Engineer: The target is a YdhG-like domain-containing protein from unclassified Candidatus Saccharibacteria: MHPLRPKVENIDEYLKLFPSDTQEKLEQIRTLIKESAPDTTETISYAIPCYKLGKKPVIYFAGYEKHVGIYPLPHNIDEAFEKELSSYVAGKGTLKFMLDQPLPIALIKKVILHKYAEAARNT

The starting binder is a nanobody, numbered sequentially along its chain: QVQLQESGGGLVQAGGSLRLSCAASERTISKYDVGWFRQAPGREREFLAQIIRDIDLTYYAESVKDRTTISRDNAKNTVYLEMNNLNADDTGIYFCAAVEGESGSKPSDYKYWGQGTQVTVSS

Here is the predicted structure of the unmutated complex.
């Protein structure tokens, strides 16, 4: 038995790996990124969807059996924003959103805008 | 040029657990993707788990995913592998491996290797 990650070339192929309910939530995240970070390019990195500004990764997202994930956690955020995210934090690097709940669209958009601004400032 | 050192191997009773450590030189473990592999006598190296730098995305081999956890502690400059419910098929040499670039689940994806630590599961 060989451990393999799925081989997909683009986000459209990636989405087809999941049931339709999961695809819809992943597509919501994809749409939010396109709207909030329009200069980014979609790709696959580490076998999951990734949006980059130039060569700089801005945000990753992925589907799982019972949740979707957004990577990495935003950094340099104030206490209020940190508290908004706290119930979604999993481990050290993941925002986890359960599939049996609606996505918190406004909060996810806030995360995307933060990450996009950080990448665009390019230090 | 990171140097990796595994520890925590030895003799374990069937049904027991292992907890392996992979310590890195130079306080730079967070800059690498890190994987754990094992090699049973007469067999090829088998991917077990990996953790991706910056984002802590983890992947597990299907055969061990239900009983295995990989984690990273940047303060201790160490990556851990925990595996429960061991059986005789888990006997082998366990290696950690690291790479600066994007990794996959193949040994050839990794540049730096520890010397390995023996785990022997007795019945």
């Amino acid at each position: 038995m060989h451990p393999l990650r799925p081989k997909v070339e683009n986000i459209d192929e990636y989405l087809k790996l999941f049931p339709s309910d999961t695809q819809e939530k992943l597509e919501q995240i994809r749409t939010l990124i396109k709207e909030s970070a329009p200069d980014t390019t979609e790709t696959i990195s580490y076998a999951i969807p990734c949006y980059k500004l130039g060569k700089k990764p801005v945000i990753y997202f992925a589907g799982y059996e019972k949740h979707v994930g957004i990577y990495p956690l935003p950094h340099n955020i104030d206490e209020a924003f940190e508290k908004e995210l706290s119930s979604y934090v999993a481990g050290k690097g993941t925002l986890k959103f359960m599939l049996d709940q609606p996505l918190p669209i406004a909060l996810i958009k806030k995360v995307i805008l933060h990450k996009y601004a950080e990448a665009a400032r390019n230090t | 040029q990171v140097q990796l050192q595994e520890s925590g191997g030895g003799l374990v009773q069937a049904g027991g657990s292992l907890r392996l450590s992979c310590a890195a030189s130079e306080r730079t473990i967070s800059k690498y993707d890190v994987g754990w592999f094992r090699q049973a006598p007469g067999r090829e190296r088998e991917f077990l788990a990996q953790i991706i730098r910056d984002i802590d995305l983890t992947y597990y081999a299907e055969s061990v995913k239900d009983r295995t956890t990989i984690s990273r502690d940047n303060a201790k400059n160490t990556v851990y592998l925990e595996m429960n419910n061991l059986n005789a098929d888990d006997t082998g040499i366990y290696f950690c491996a690291a790479v600066e670039g994007e990794s996959g689940s193949k040994p050839s994806d990794y540049k730096y290797w520890g010397q390995g630590t023996q785990v022997t599961v007795s019945s």

Where does it sit?

Analyst: Around target Tyr46, which meets binder Asp33 in CDR1, Ile52 and Tyr59 in CDR2, and Glu102 in CDR3. CDR2 also covers target Ile48, Tyr71 and Pro72, while binder Gln50 and Ser103 hydrogen-bond to target Arg5. All structures and binding effects here are predicted, not measured.

Engineer: What does the CDR2 and CDR3 step L57I+Y59H+G104K do?

Analyst: It is inferior by the score to the start, our baseline. Binder Ile57 adds target Tyr71, His59 hydrogen-bonds to target Arg5, and Lys104 lies against that arginine. The added contacts don't explain the loss, though neighboring positive charges may be costly.

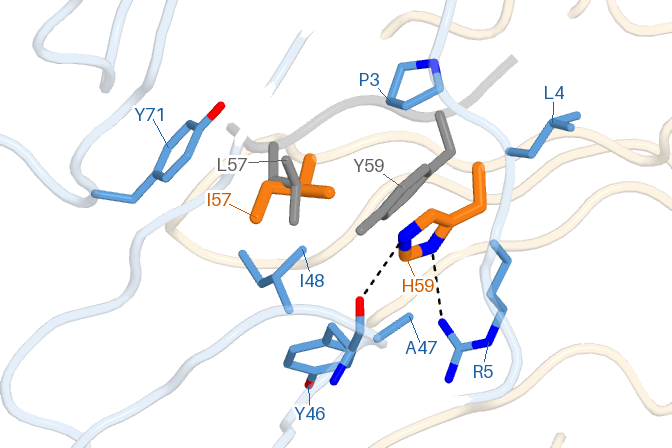
Y59H and L57I near target Arg5, Tyr46 and Tyr71, with old side chains gray, new ones orange and target residues blue. Throughout, dashed lines are the polar contacts of just the one model drawn; the text follows the consensus of the predictions, so the two can differ.

Engineer: And E102R in CDR3?

Analyst: It is expected to be a weaker binder. The glutamate hydrogen-bonds to target Ser45 and the Tyr46 backbone, whereas arginine only grazes Tyr46. This spot probably prefers an acceptor to a long, positive donor.

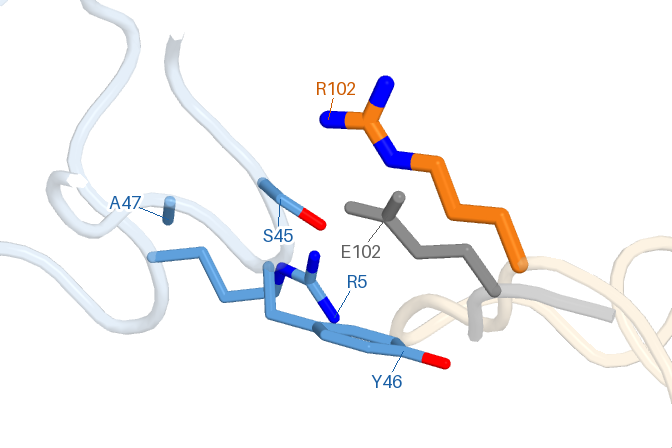
E102R beside target Ser45 and Tyr46.

Engineer: What about I55G+E102F+S103E?

Analyst: It is far inferior by the score, and the binder cannot be placed reliably. Glycine removes the side chain covering target Tyr71 and Pro72, and phenylalanine cannot make binder Glu102's hydrogen bonds, but the blame cannot be divided.

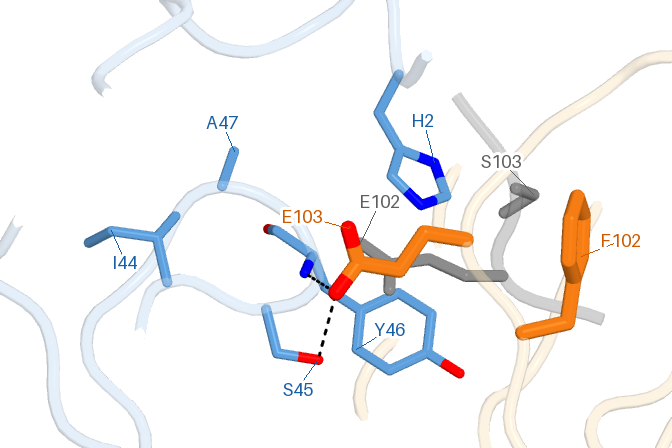
E102F and S103E near target Ser45 and Tyr46.

Engineer: And S103G alone?

Analyst: It is superior by the score and becomes the baseline. This CDR3 position gives up its backbone hydrogen bond to target Arg5, while binder Asp56 gains contact with target Gly93 and a hydrogen bond to Thr94. Glycine's flexibility may let the nanobody settle differently.

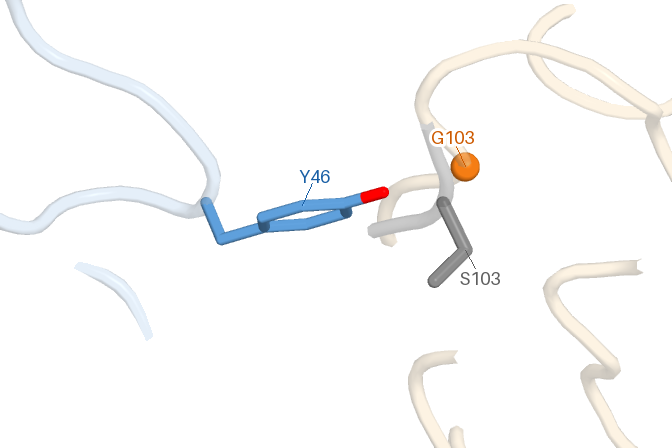
S103G near target Tyr46.

Engineer: How does Y59P+E102F+G103Y fare?

Analyst: A much weaker binder is expected, with no dependable placement. Binder Tyr59 and Glu102 both hydrogen-bond to the backbone of target Tyr46, and their replacements have nonpolar side chains, so two anchors plausibly go at once.

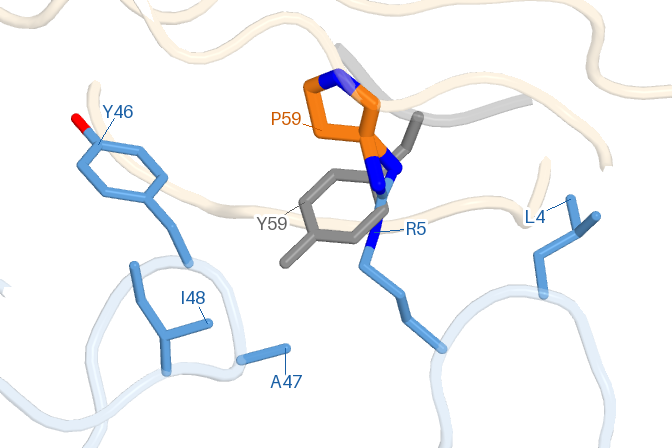
Y59P near target Leu4, Arg5 and Tyr46.

Engineer: What about I52P+D54L+L57I, all in CDR2?

Analyst: This is expected to be a stronger binder, and all three carry forward. Binder Asp54 only brushes target Pro72, but Leu54 rests against target Pro57 and Tyr60, rings that suit a nonpolar partner. Binder Pro52 keeps target Tyr46, and Ile57 settles on target Tyr71. Better hydrophobic coverage may explain the gain, though no replacement is isolated.

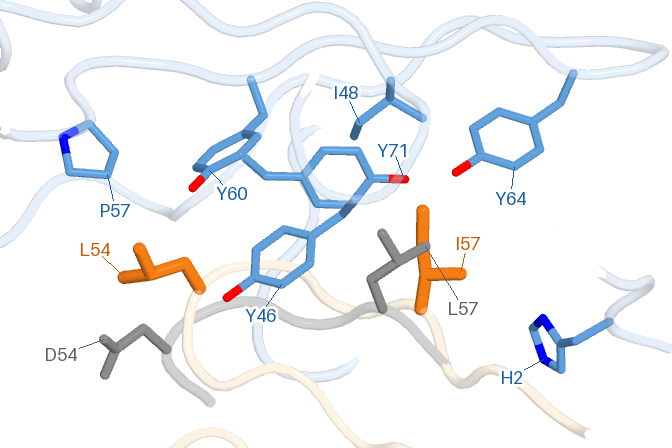
L57I and D54L with target Pro57, Tyr60 and Tyr71.

Engineer: And P52V+I55V+Y59H?

Analyst: By the score it is far inferior. All three original residues touch target Tyr46, so changing them together may unsettle its surroundings. The resulting placement is too uncertain to show new contacts.

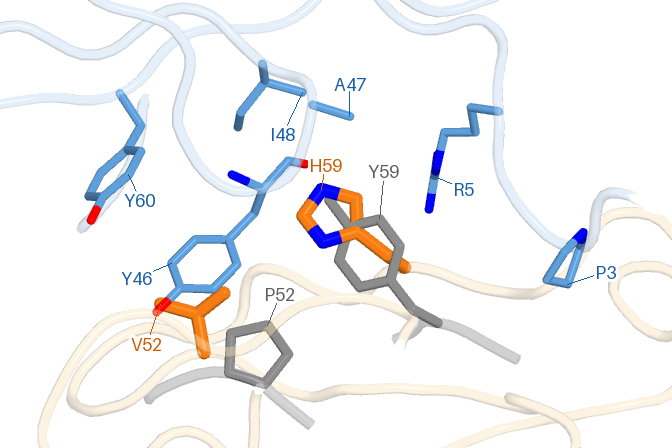
Y59H and P52V near target Arg5 and Tyr46.

Engineer: What does I55E+I57L+G103F do?

Analyst: It is expected to be a much weaker binder. Binder Ile55 nestles among target Tyr46, Ile48, Tyr60 and Tyr71, while glutamate merely skims target Lys92, probably because that hydrophobic patch disfavors charge. Binder Leu57 and Phe103 both gain packing against target Tyr46, without rescuing the design.

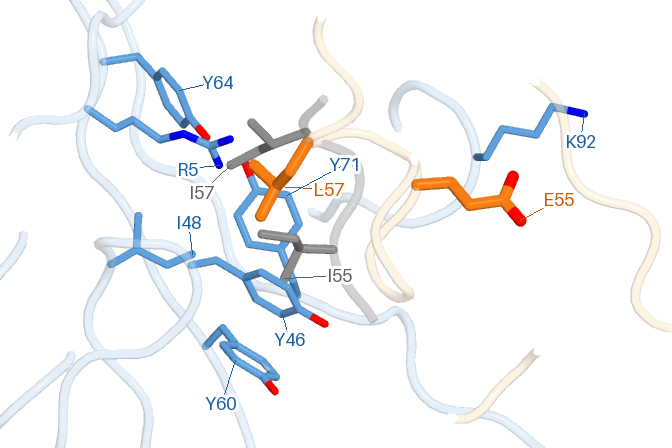
I57L and I55E with target Tyr46, Tyr71 and Lys92.

Engineer: And L54I+T58V+Y59H?

Analyst: That is inferior by the score. Binder Ile54 retains target Pro57 and Tyr60, and Val58 hardly reaches the target. His59 loses the tyrosine's packing and its hydrogen bond to the target Tyr46 backbone, a possible cause, though histidine keeps that bond in the first step.

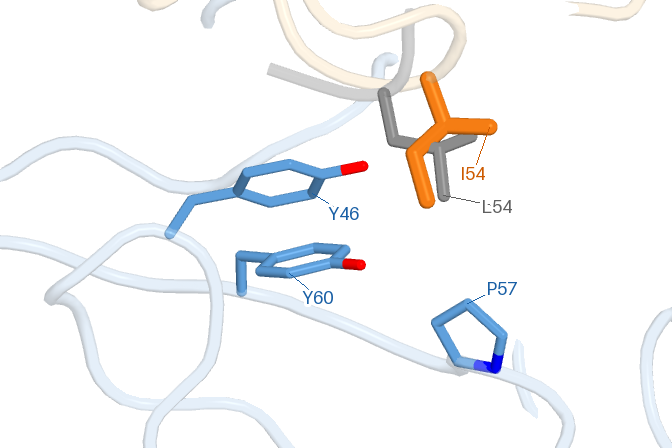
L54I beside target Pro57 and Tyr60.

Engineer: How about R53S+D56Y+Y59F?

Analyst: It is far inferior by the score. Binder Arg53 has little contact to lose, but Tyr56 trades the aspartate's hold on target Tyr71, Gly93 and Thr94 for contact with Lys92. Binder Phe59 still touches target Tyr46 but lacks the hydroxyl for bonding to its backbone. The lost hydrogen bonds probably matter.

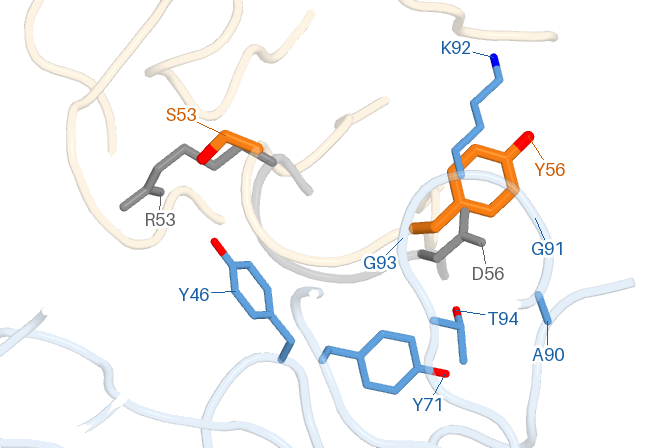
D56Y and R53S with target Tyr46, Lys92 and Thr94.

Engineer: And P52Y alone?

Analyst: A weaker binder is expected. Tyrosine keeps target Tyr46 and adds a hydrogen bond to Arg5, but binder Leu54 loses target Tyr60, and binder Asp56 loses target Tyr71 and Thr94. The larger ring seems to displace the rest of CDR2.

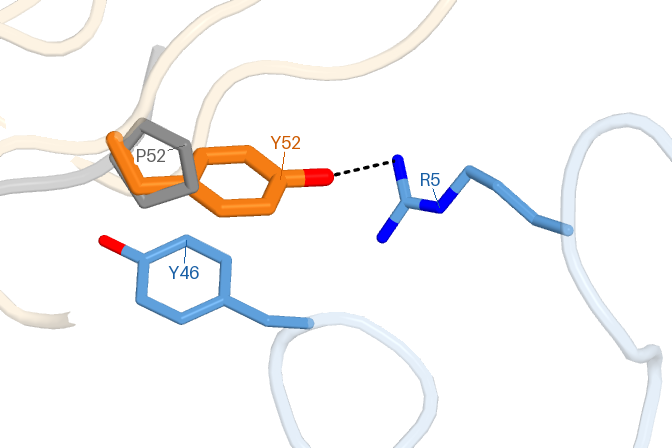
P52Y beside target Arg5 and Tyr46.

Engineer: What about P52I+L54D+S105P?

Analyst: It is inferior by the score. Binder Ile52 still meets target Tyr46, and Pro105 in CDR3 gains target Arg5. However, binder Asp54 gives up target Pro57 and Tyr60, and binder Ile55 loses target Tyr46 and Ile48, again suggesting that hydrophobic coverage counts.

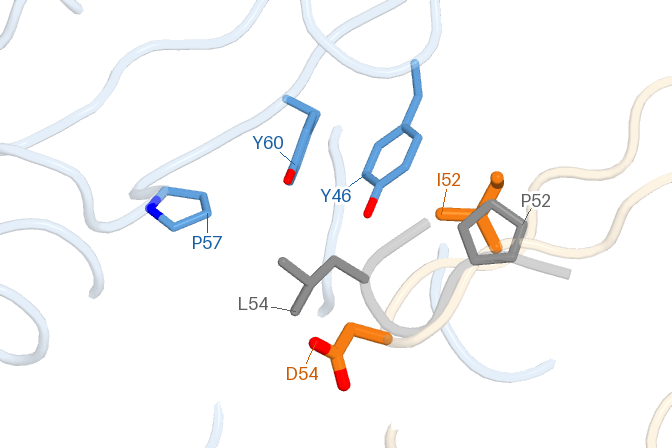
L54D and P52I with target Tyr46, Pro57 and Tyr60.

Engineer: And S30D+I55V+K106R?

Analyst: It is superior by the score, making it the baseline. Binder positions 30 in CDR1 and 106 in CDR3 have no lasting target contact before or after. Val55, one carbon smaller, keeps target Tyr46, Tyr60 and Tyr71 but lets go of Ile48. The contacts offer no clear reason for the gain.

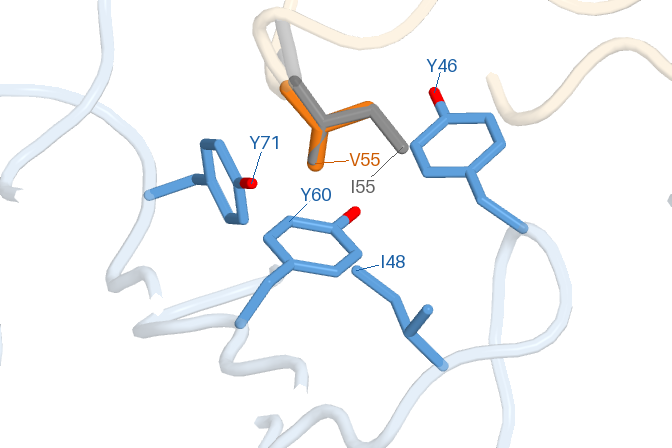
I55V among target Tyr46, Ile48, Tyr60 and Tyr71.

Engineer: What does V55I do alone?

Analyst: It is expected to be a weaker binder, although contact with target Ile48 returns. This isolates valine as preferable in this background, perhaps because it fits more easily among the target's tyrosines.

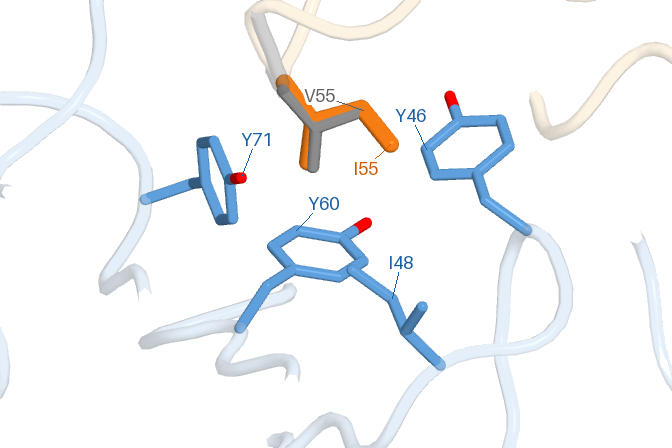
V55I among target Tyr46, Ile48, Tyr60 and Tyr71.

Engineer: How does Q50L+Y59M+G101P fare?

Analyst: By the score it is inferior. Binder positions 50 and 101 only graze target Tyr46 either way. Met59 lies against target Leu4 and Tyr46 but drops the hydrogen bond to the latter's backbone, which extra packing may not repay.

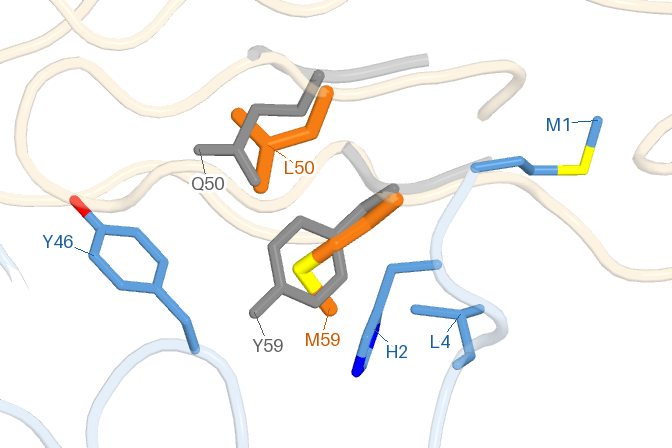
Y59M and Q50L near target Leu4 and Tyr46.

Engineer: And D33E+R53K+L54F?

Analyst: A much weaker binder is expected, and no trustworthy arrangement emerges. In the baseline, binder Asp33 hydrogen-bonds to target Tyr46, binder Arg53 brushes it, and Leu54 fits against target Pro57 and Tyr60. The replacements preserve charge, so added length at 33 or bulk at 54 may be responsible.

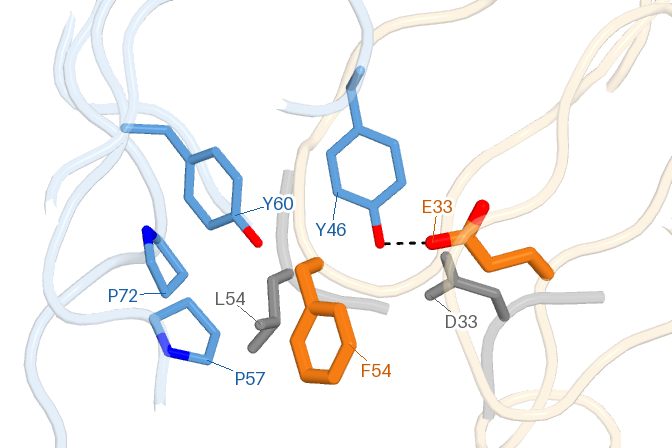
L54F and D33E with target Tyr46, Pro57 and Tyr60.

Engineer: What about L54D+V55I+S105G?

Analyst: It is inferior by the score. Binder Asp54 hydrogen-bonds to target Tyr60 but loses Pro57, binder Ile55 regains target Ile48, and binder position 105 stays clear of the interface. Since V55I is unfavorable alone, the aspartate's share is uncertain.

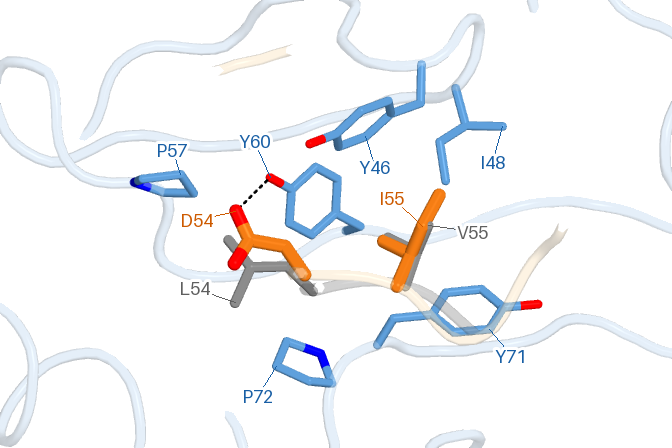
V55I and L54D with target Ile48, Pro57 and Tyr60.

Engineer: Which design is best overall?

Analyst: The one carrying S30D+I52P+D54L+I55V+L57I+S103G+K106R, far superior to the start by the score and with a confidently predicted interface: QVQLQESGGGLVQAGGSLRLSCAASERTIDKYDVGWFRQAPGREREFLAQIPRLVDITYYAESVKDRTTISRDNAKNTVYLEMNNLNADDTGIYFCAAVEGEGGSRPSDYKYWGQGTQVTVSS

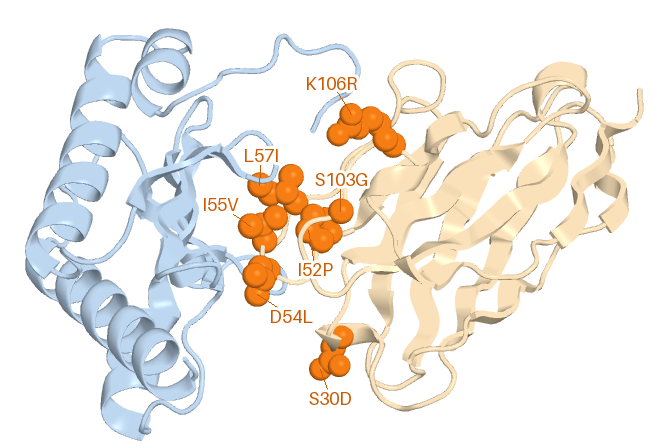
The final complex, with the target pale blue, the binder pale orange and side chains that differ from the start as orange spheres.

Engineer: So what does this target want from a binder?

Analyst: The predictions favor surrounding target Tyr46 with hydrogen bonds from binder Asp33, Tyr59 and Glu102, the last also bonding to target Ser45. They favor modestly sized nonpolar side chains in CDR2: Pro52 on target Tyr46, Leu54 on target Pro57 and Tyr60, Val55 among the target's tyrosines, and Ile57 on target Tyr71. Binder Asp56 supplies a short acceptor for target Thr94 and the backbone of Lys92 and Gly93, and glycine is preferred to serine at binder position 103.

They disfavor arginine at binder position 102, tyrosine at 52 and, in the final background, isoleucine at 55. Less directly, the combined steps argue against charge at 55, bulk at 56 and replacing Tyr59. Extra contacts alone do not promise stronger predicted binding.